Nanobody mutations at the surface of a transposase zinc-binding domain-containing protein

A tryptophan, set in a short loop between two helices, is the landmark of this site on the transposase zinc-binding domain-containing protein of Actinobacteria bacterium 13_2_20CM_2_71_6. All structures and binding effects here are model predictions, and experiments might show otherwise.

The target sequence is: MTGGFSGDTAAVNPIAEIFDFAGQVTGQPPTRVEIQLAVRAVCVHAAESWQHGMFCANCHVRFPCRLHRWGCRVLAAAGWSEETVAAVCADFRRTGCPPWELPPTESGTA

The starting nanobody is: QVQLVESGGGLVQPGRSLRLSCAASGYTSSSYFMAWYRQAPGKQRELVASIFRSGTTNYADSVKGRFTISRDNGKNTVYLQMNSLKPEDTAVYYCNVMIDGYWGQGTQVTVSS

Structure prediction before any mutation:
């Protein structure tokens, strides 16, 4: 079920709130896998402009969807800024180059 | 394990240039999503420049036109060329492999008359 756009349900810049609180987090840093999944989430579930507002490109619900918000929280905890998240999403949409894919590491597997 | 080593920091006069280096090891390729951040005493860490896996670069407004991020694939190294340095650029500069969440130890840049 997709919800329609409404000014009342679109929190005023909820993504900015995530990054405003990131400097106060003292928990364990995200794992490599969590960061990869978060980068994919923010890029795939990106904002898409429609006549009646901003919607998630993947879920078609009001942007930001739950997965985009989750990805932002993980990346904020990893030290990413809001600007960096926006830039990597824009780069992915322009180039199609998946930023969440890493080359193989040289070690770490026994 | 990924390891990052920053170098090239120092004390310089306003208007001068410095080049920071970030040598990465533990990867078999030099095409990483990497960024430079800086943190001045009492301030939050802020993004300075990033270079995406695609090769696209991004800069903070405060350094745009003065700083340049680049990558040398043959040396597995990312650089930050800092020109026209100002006292407000004084900070510890960190490089970061954005996907792995790893932070280097940082290198101090001090711009002072």

Numbering runs sequentially along each chain, without an antibody scheme. Each mutant is built on and compared with the incumbent, the best design so far, initially the starting nanobody.

1. Leucine in place of Phe52, in CDR2, pushes predicted binding downward. The ring lies against the target's Ala87, Val88 and Asp91, and the mutant has no reliable pose. In this background, the smaller leucine may cover that helix less well.

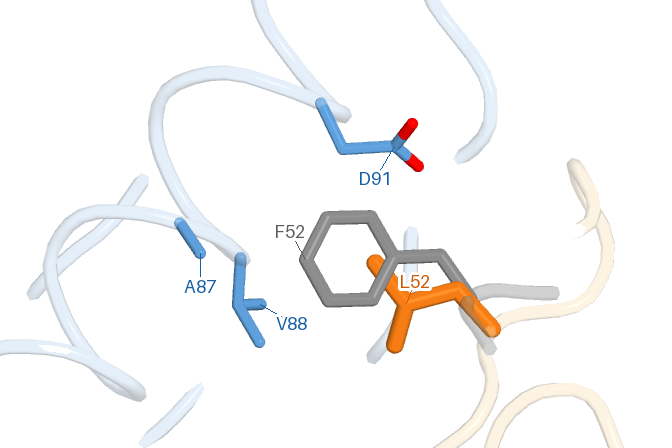
Leucine replaces Phe52 beside Ala87, Val88 and Asp91, with the old side chain gray, the new one orange and target residues blue. These views use one predicted model apiece and draw its polar contacts as dashes; some don't hold up in repeat predictions, and the text doesn't count them.

2. Arginine in place of Ser54, in CDR2, is predicted to reduce affinity. Serine hydrogen-bonds to the target's Asp91 and rests against Thr95 and Cys97. Arginine could in principle pair with the aspartate, but no dependable pose emerges, perhaps for lack of room.

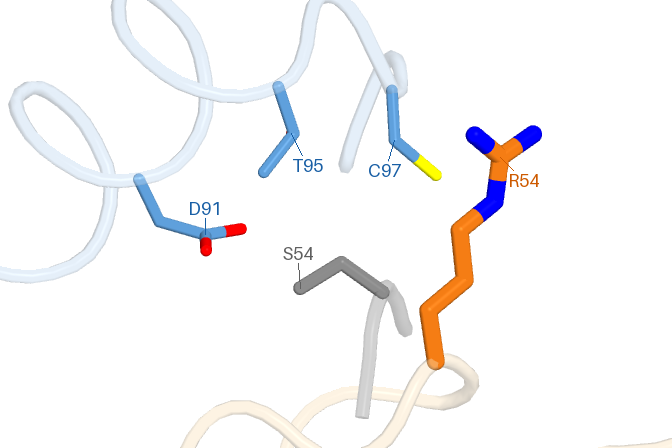
Arginine replaces Ser54, overlaid on the earlier pose near target Asp91, Thr95 and Cys97.

3. Leucines in place of Ser31 and Tyr32, in CDR1, bring a predicted loss. Tyrosine packs against the target's Pro103, which serine only grazes. Aromatic rings suit proline surfaces, but the mutant's placement is uncertain and neither mutation can be singled out.

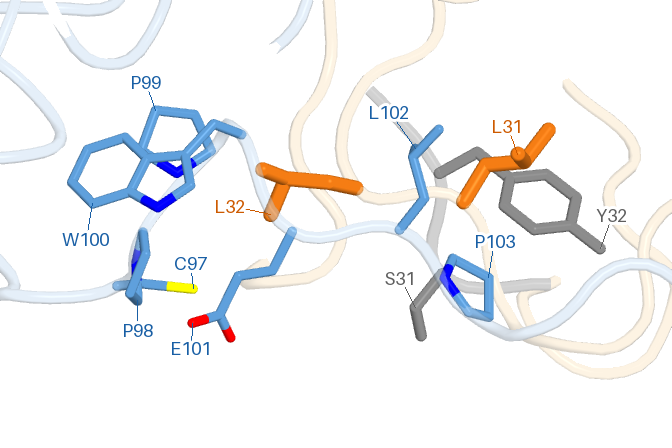
Leucines replace Ser31 and Tyr32, overlaid on the earlier pose along target Cys97 to Pro103.

4. When histidine is introduced in place of Tyr27, in CDR1, modelled binding weakens. Tyrosine lies against the target's Pro103 and Thr105. The mutant cannot be placed confidently, possibly because histidine offers less nonpolar surface.

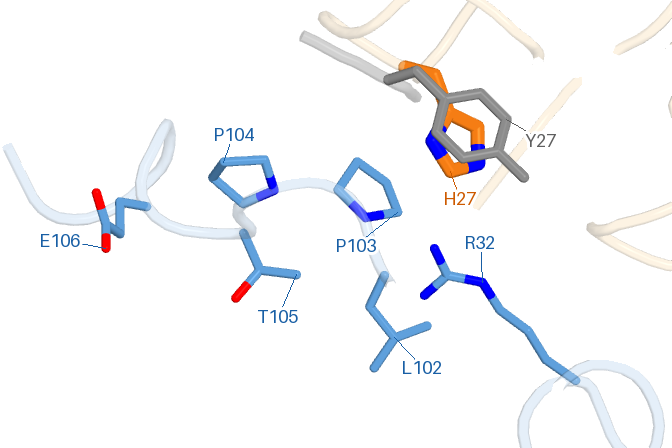
Histidine replaces Tyr27 near target Pro103 and Thr105.

5. With asparagine in place of Phe52 and valine in place of CDR3's Met98, the nanobody is predicted to grip far worse. The original residues cover the target's Ala87, Val88 and Asp91, and its landmark Trp80, respectively. No trustworthy pose remains, and shrinking both probably sacrifices hydrophobic burial.

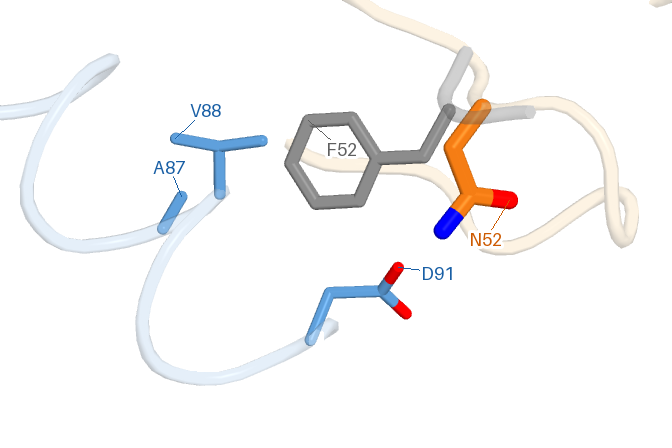
Asparagine replaces Phe52, overlaid on the earlier pose beside target Ala87, Val88 and Asp91.

6. With methionine in place of Tyr27 and phenylalanine in place of Thr28, binding is expected to fall sharply. Besides tyrosine's packing, this CDR1 segment supplies Thr28's hydrogen bonds to the backbone of the target's Pro104. Either could be disturbed, though the pose is too uncertain to tell.

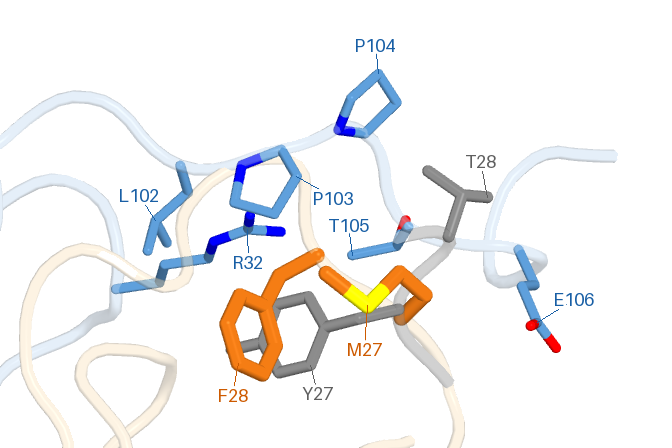
Methionine and phenylalanine replace Tyr27 and Thr28, overlaid on the earlier pose near target Leu102 to Glu106.

7. Valine in place of Phe33, in CDR1, pushes predicted binding upward. The ring meets the target's Trp80 and Val88, whereas valine meets Pro99 in a shifted pose. The nanobody's Thr28 loses its bonds to Pro104, but Tyr32 gains packing on Glu101 and Leu102, and Asn58 bonds to Thr84. Less bulk plausibly permits a better seating. This mutant becomes the incumbent.

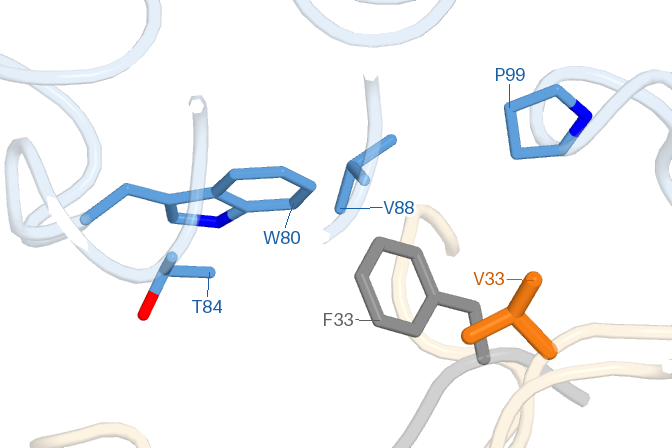
Valine replaces Phe33 among target Trp80, Thr84, Val88 and Pro99.

8. Leucine in place of Val33, with valine in place of CDR2's Asn58, is predicted to enhance affinity. Leucine leaves the target's Pro99 for Trp80 and Val88. Valine trades asparagine's hydrogen bond to Thr84 and contact with Ala87 for packing on Glu83 and Thr84. The nanobody's framework Tyr37 also bonds to the Gly79 backbone. Better nonpolar fit may explain the gain, and both mutations are carried forward.

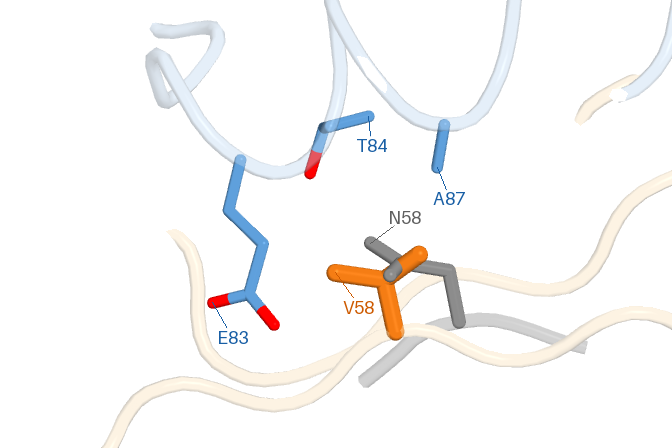
Valine replaces Asn58 beside target Glu83, Thr84 and Ala87.

9. Asparagines in place of Arg53 and Val58, in CDR2, bring a large predicted loss. Arginine has no persistent target contact in the incumbent, while valine packs on the target's Glu83 and Thr84. Losing that packing is a plausible cause, but the pose is unreliable and arginine could matter indirectly.

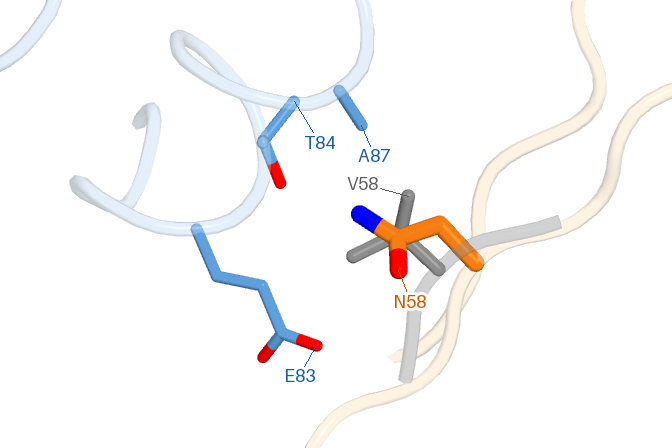
Asparagine replaces Val58 near target Glu83, Thr84 and Ala87.

10. When leucine is introduced in place of Phe52, and asparagine in place of CDR3's Gly101, modelled binding improves. Leucine keeps the ring's contacts with the target's Ala87, Val88 and Asp91, giving up Thr84, which now bonds to the nanobody's Ser50. Asparagine packs against Ile35, which glycine merely brushes. Since Leu52 alone loses in the first mutant, its partner or the altered background probably matters. Both mutations join the incumbent.

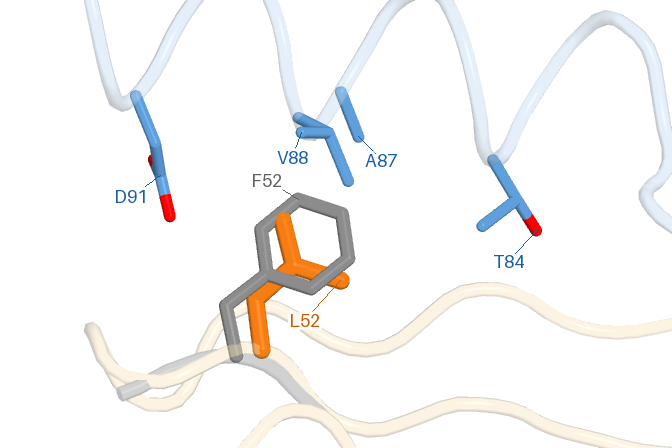
Leucine replaces Phe52 beside target Thr84, Ala87, Val88 and Asp91.

11. With phenylalanine in place of Leu33 and arginine in place of Leu52, the predicted grip is far worse. The leucines cover the target's Trp80, Ala87, Val88 and Asp91, and no credible pose survives their replacement. Added bulk and charge may both suit this largely nonpolar patch poorly.

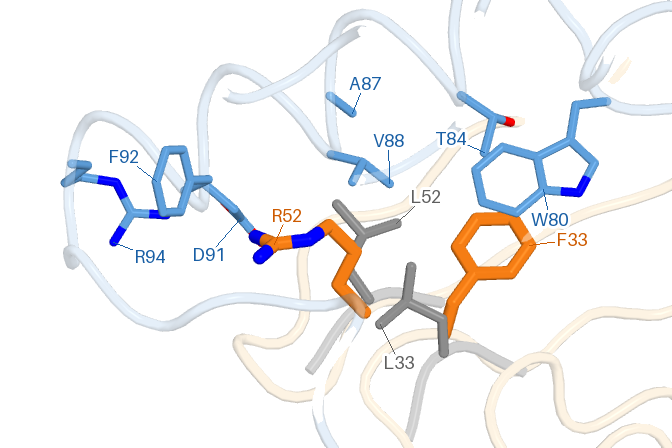
Phenylalanine and arginine replace Leu33 and Leu52, overlaid on the earlier pose near target Trp80, Val88 and Asp91.

12. With asparagine in place of Val58 and isoleucine in place of CDR3's Asp100, binding is expected to decrease. The pose shifts, and asparagine retains the target's Glu83 but not Thr84. Aspartate makes a salt bridge and backbone hydrogen bond with Arg32, bonds to Gln36 and touches Leu102, whereas isoleucine only rests against Arg32. Either loss could be responsible.

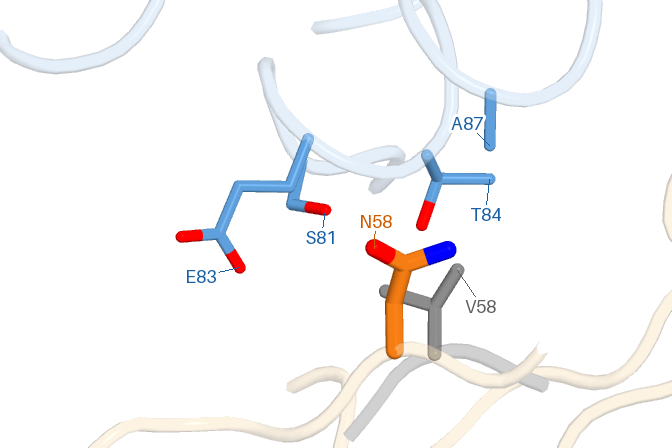
Asparagine replaces Val58 near target Ser81, Glu83, Thr84 and Ala87.

13. Glutamine in place of Tyr32, with tryptophan in place of CDR3's Tyr102, leaves predicted binding about level. Tyr32 packs on the target's Leu102 and Pro103, and Tyr102 skims its Arg32, while neither replacement makes lasting contact. The nanobody's Thr56 regains a hydrogen bond to Asp91, which may compensate. The incumbent stands.

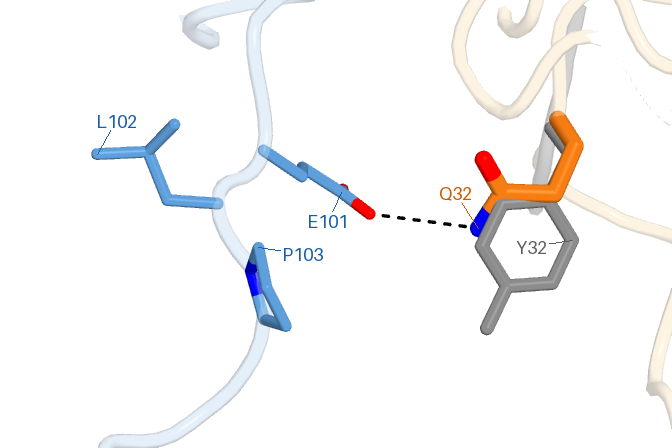
Glutamine replaces Tyr32 near target Glu101, Leu102 and Pro103.

14. Tryptophans in place of Met98 and Asn101, in CDR3, are predicted to reduce affinity greatly. The first abandons the target's Trp80 and Thr84 for Val39 and the loop around Pro99; the second leaves Ile35 for Pro29 and Ala78. The nanobody's Tyr37 also loses its bond to Gly79. The large rings find new partners, apparently at the expense of the central fit.

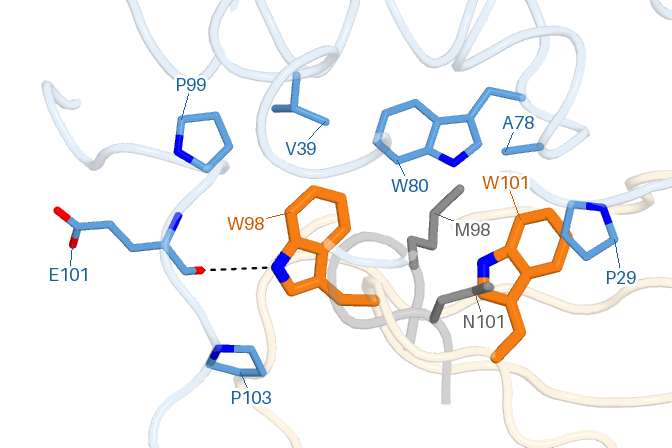
Tryptophans replace Met98 and Asn101 among target residues including Pro29, Val39, Ala78, Trp80 and Pro99.

15. Phenylalanine in place of Leu52, with asparagine in place of Val58, brings a large predicted loss. Phenylalanine keeps the same target partners, but asparagine leaves Glu83 and Thr84 and hardly reaches Ala87. The pose shifts, parting the nanobody's Tyr37 from Gly79. Every mutant restoring Asn58 has lost, which implicates it, although it never changes alone.

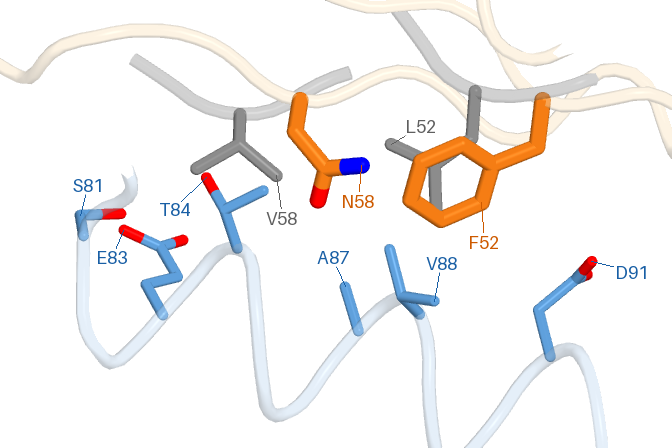
Phenylalanine and asparagine replace Leu52 and Val58 near target Glu83, Thr84, Ala87, Val88 and Asp91.

16. When leucine is introduced in place of Ser31, and glutamate in place of Asp100, modelled binding improves. Serine grazes the target's Pro103, and leucine makes no stable contact. Glutamate keeps the backbone bond to Arg32 and the packing on Leu102, but lacks the salt bridge and the bond to Gln36. The nanobody's Tyr32 moves to Val88 and Asp91, hydrogen-bonding to the latter. This rearrangement may help, as the mutated residues' own contacts do not explain the gain. Both mutations are kept.

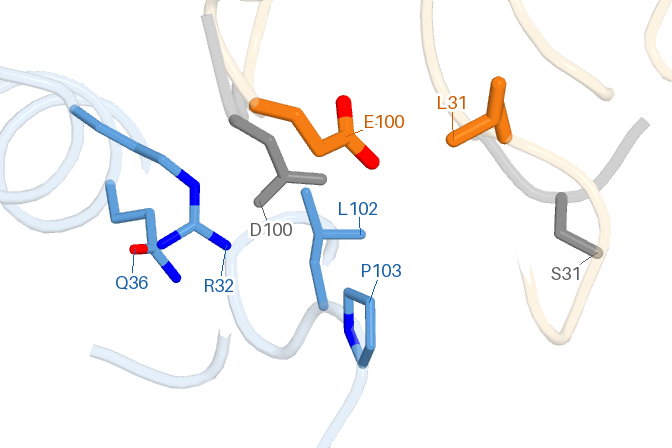
Leucine and glutamate replace Ser31 and Asp100 near target Arg32, Gln36, Leu102 and Pro103.

This last incumbent is the best design overall, with a confidently modelled interface and far better predicted binding than the start. It carries Leu31, Leu33, Leu52, Val58, Glu100 and Asn101.

Its sequence is: QVQLVESGGGLVQPGRSLRLSCAASGYTSSLYLMAWYRQAPGKQRELVASILRSGTTVYADSVKGRFTISRDNGKNTVYLQMNSLKPEDTAVYYCNVMIENYWGQGTQVTVSS

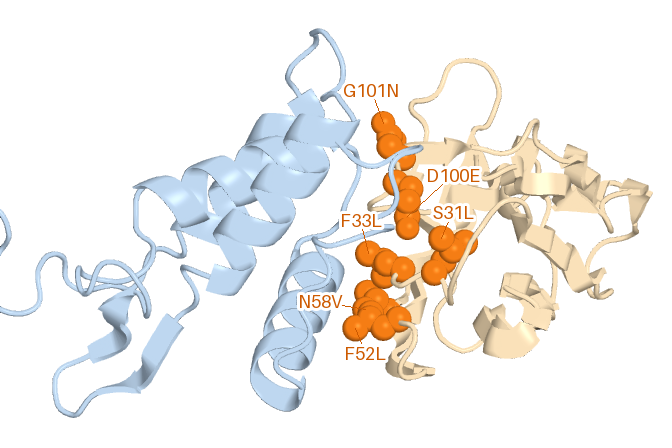
The final complex, with the target pale blue, the nanobody pale orange and side chains differing from the start as orange spheres.

The predictions favor moderately sized hydrophobic side chains around the target's Trp80 and the following helix. The nanobody's Leu33, Met98 and Ile99 gather on the tryptophan with framework Leu47, Val58 covers Glu83 and Thr84, and Leu52 covers Ala87 and Asp91. Hydroxyl groups add hydrogen bonds, from Tyr37 to the target's Gly79, Ser50 to Thr84 and Tyr32 to Asp91, although a mutant lacking Tyr32 holds level in an earlier background. At the target's Arg32 and Ile35, the favored nanobody residues are an acid at 100, which need not form a salt bridge, and asparagine at 101.

The predictions disfavor phenylalanine at nanobody position 33 and, in the starting background, arginine at 54 or histidine at 27. On the weaker evidence of paired mutations, they also disfavor asparagine at 58, asparagine or arginine at 52, and tryptophans at 98 and 101.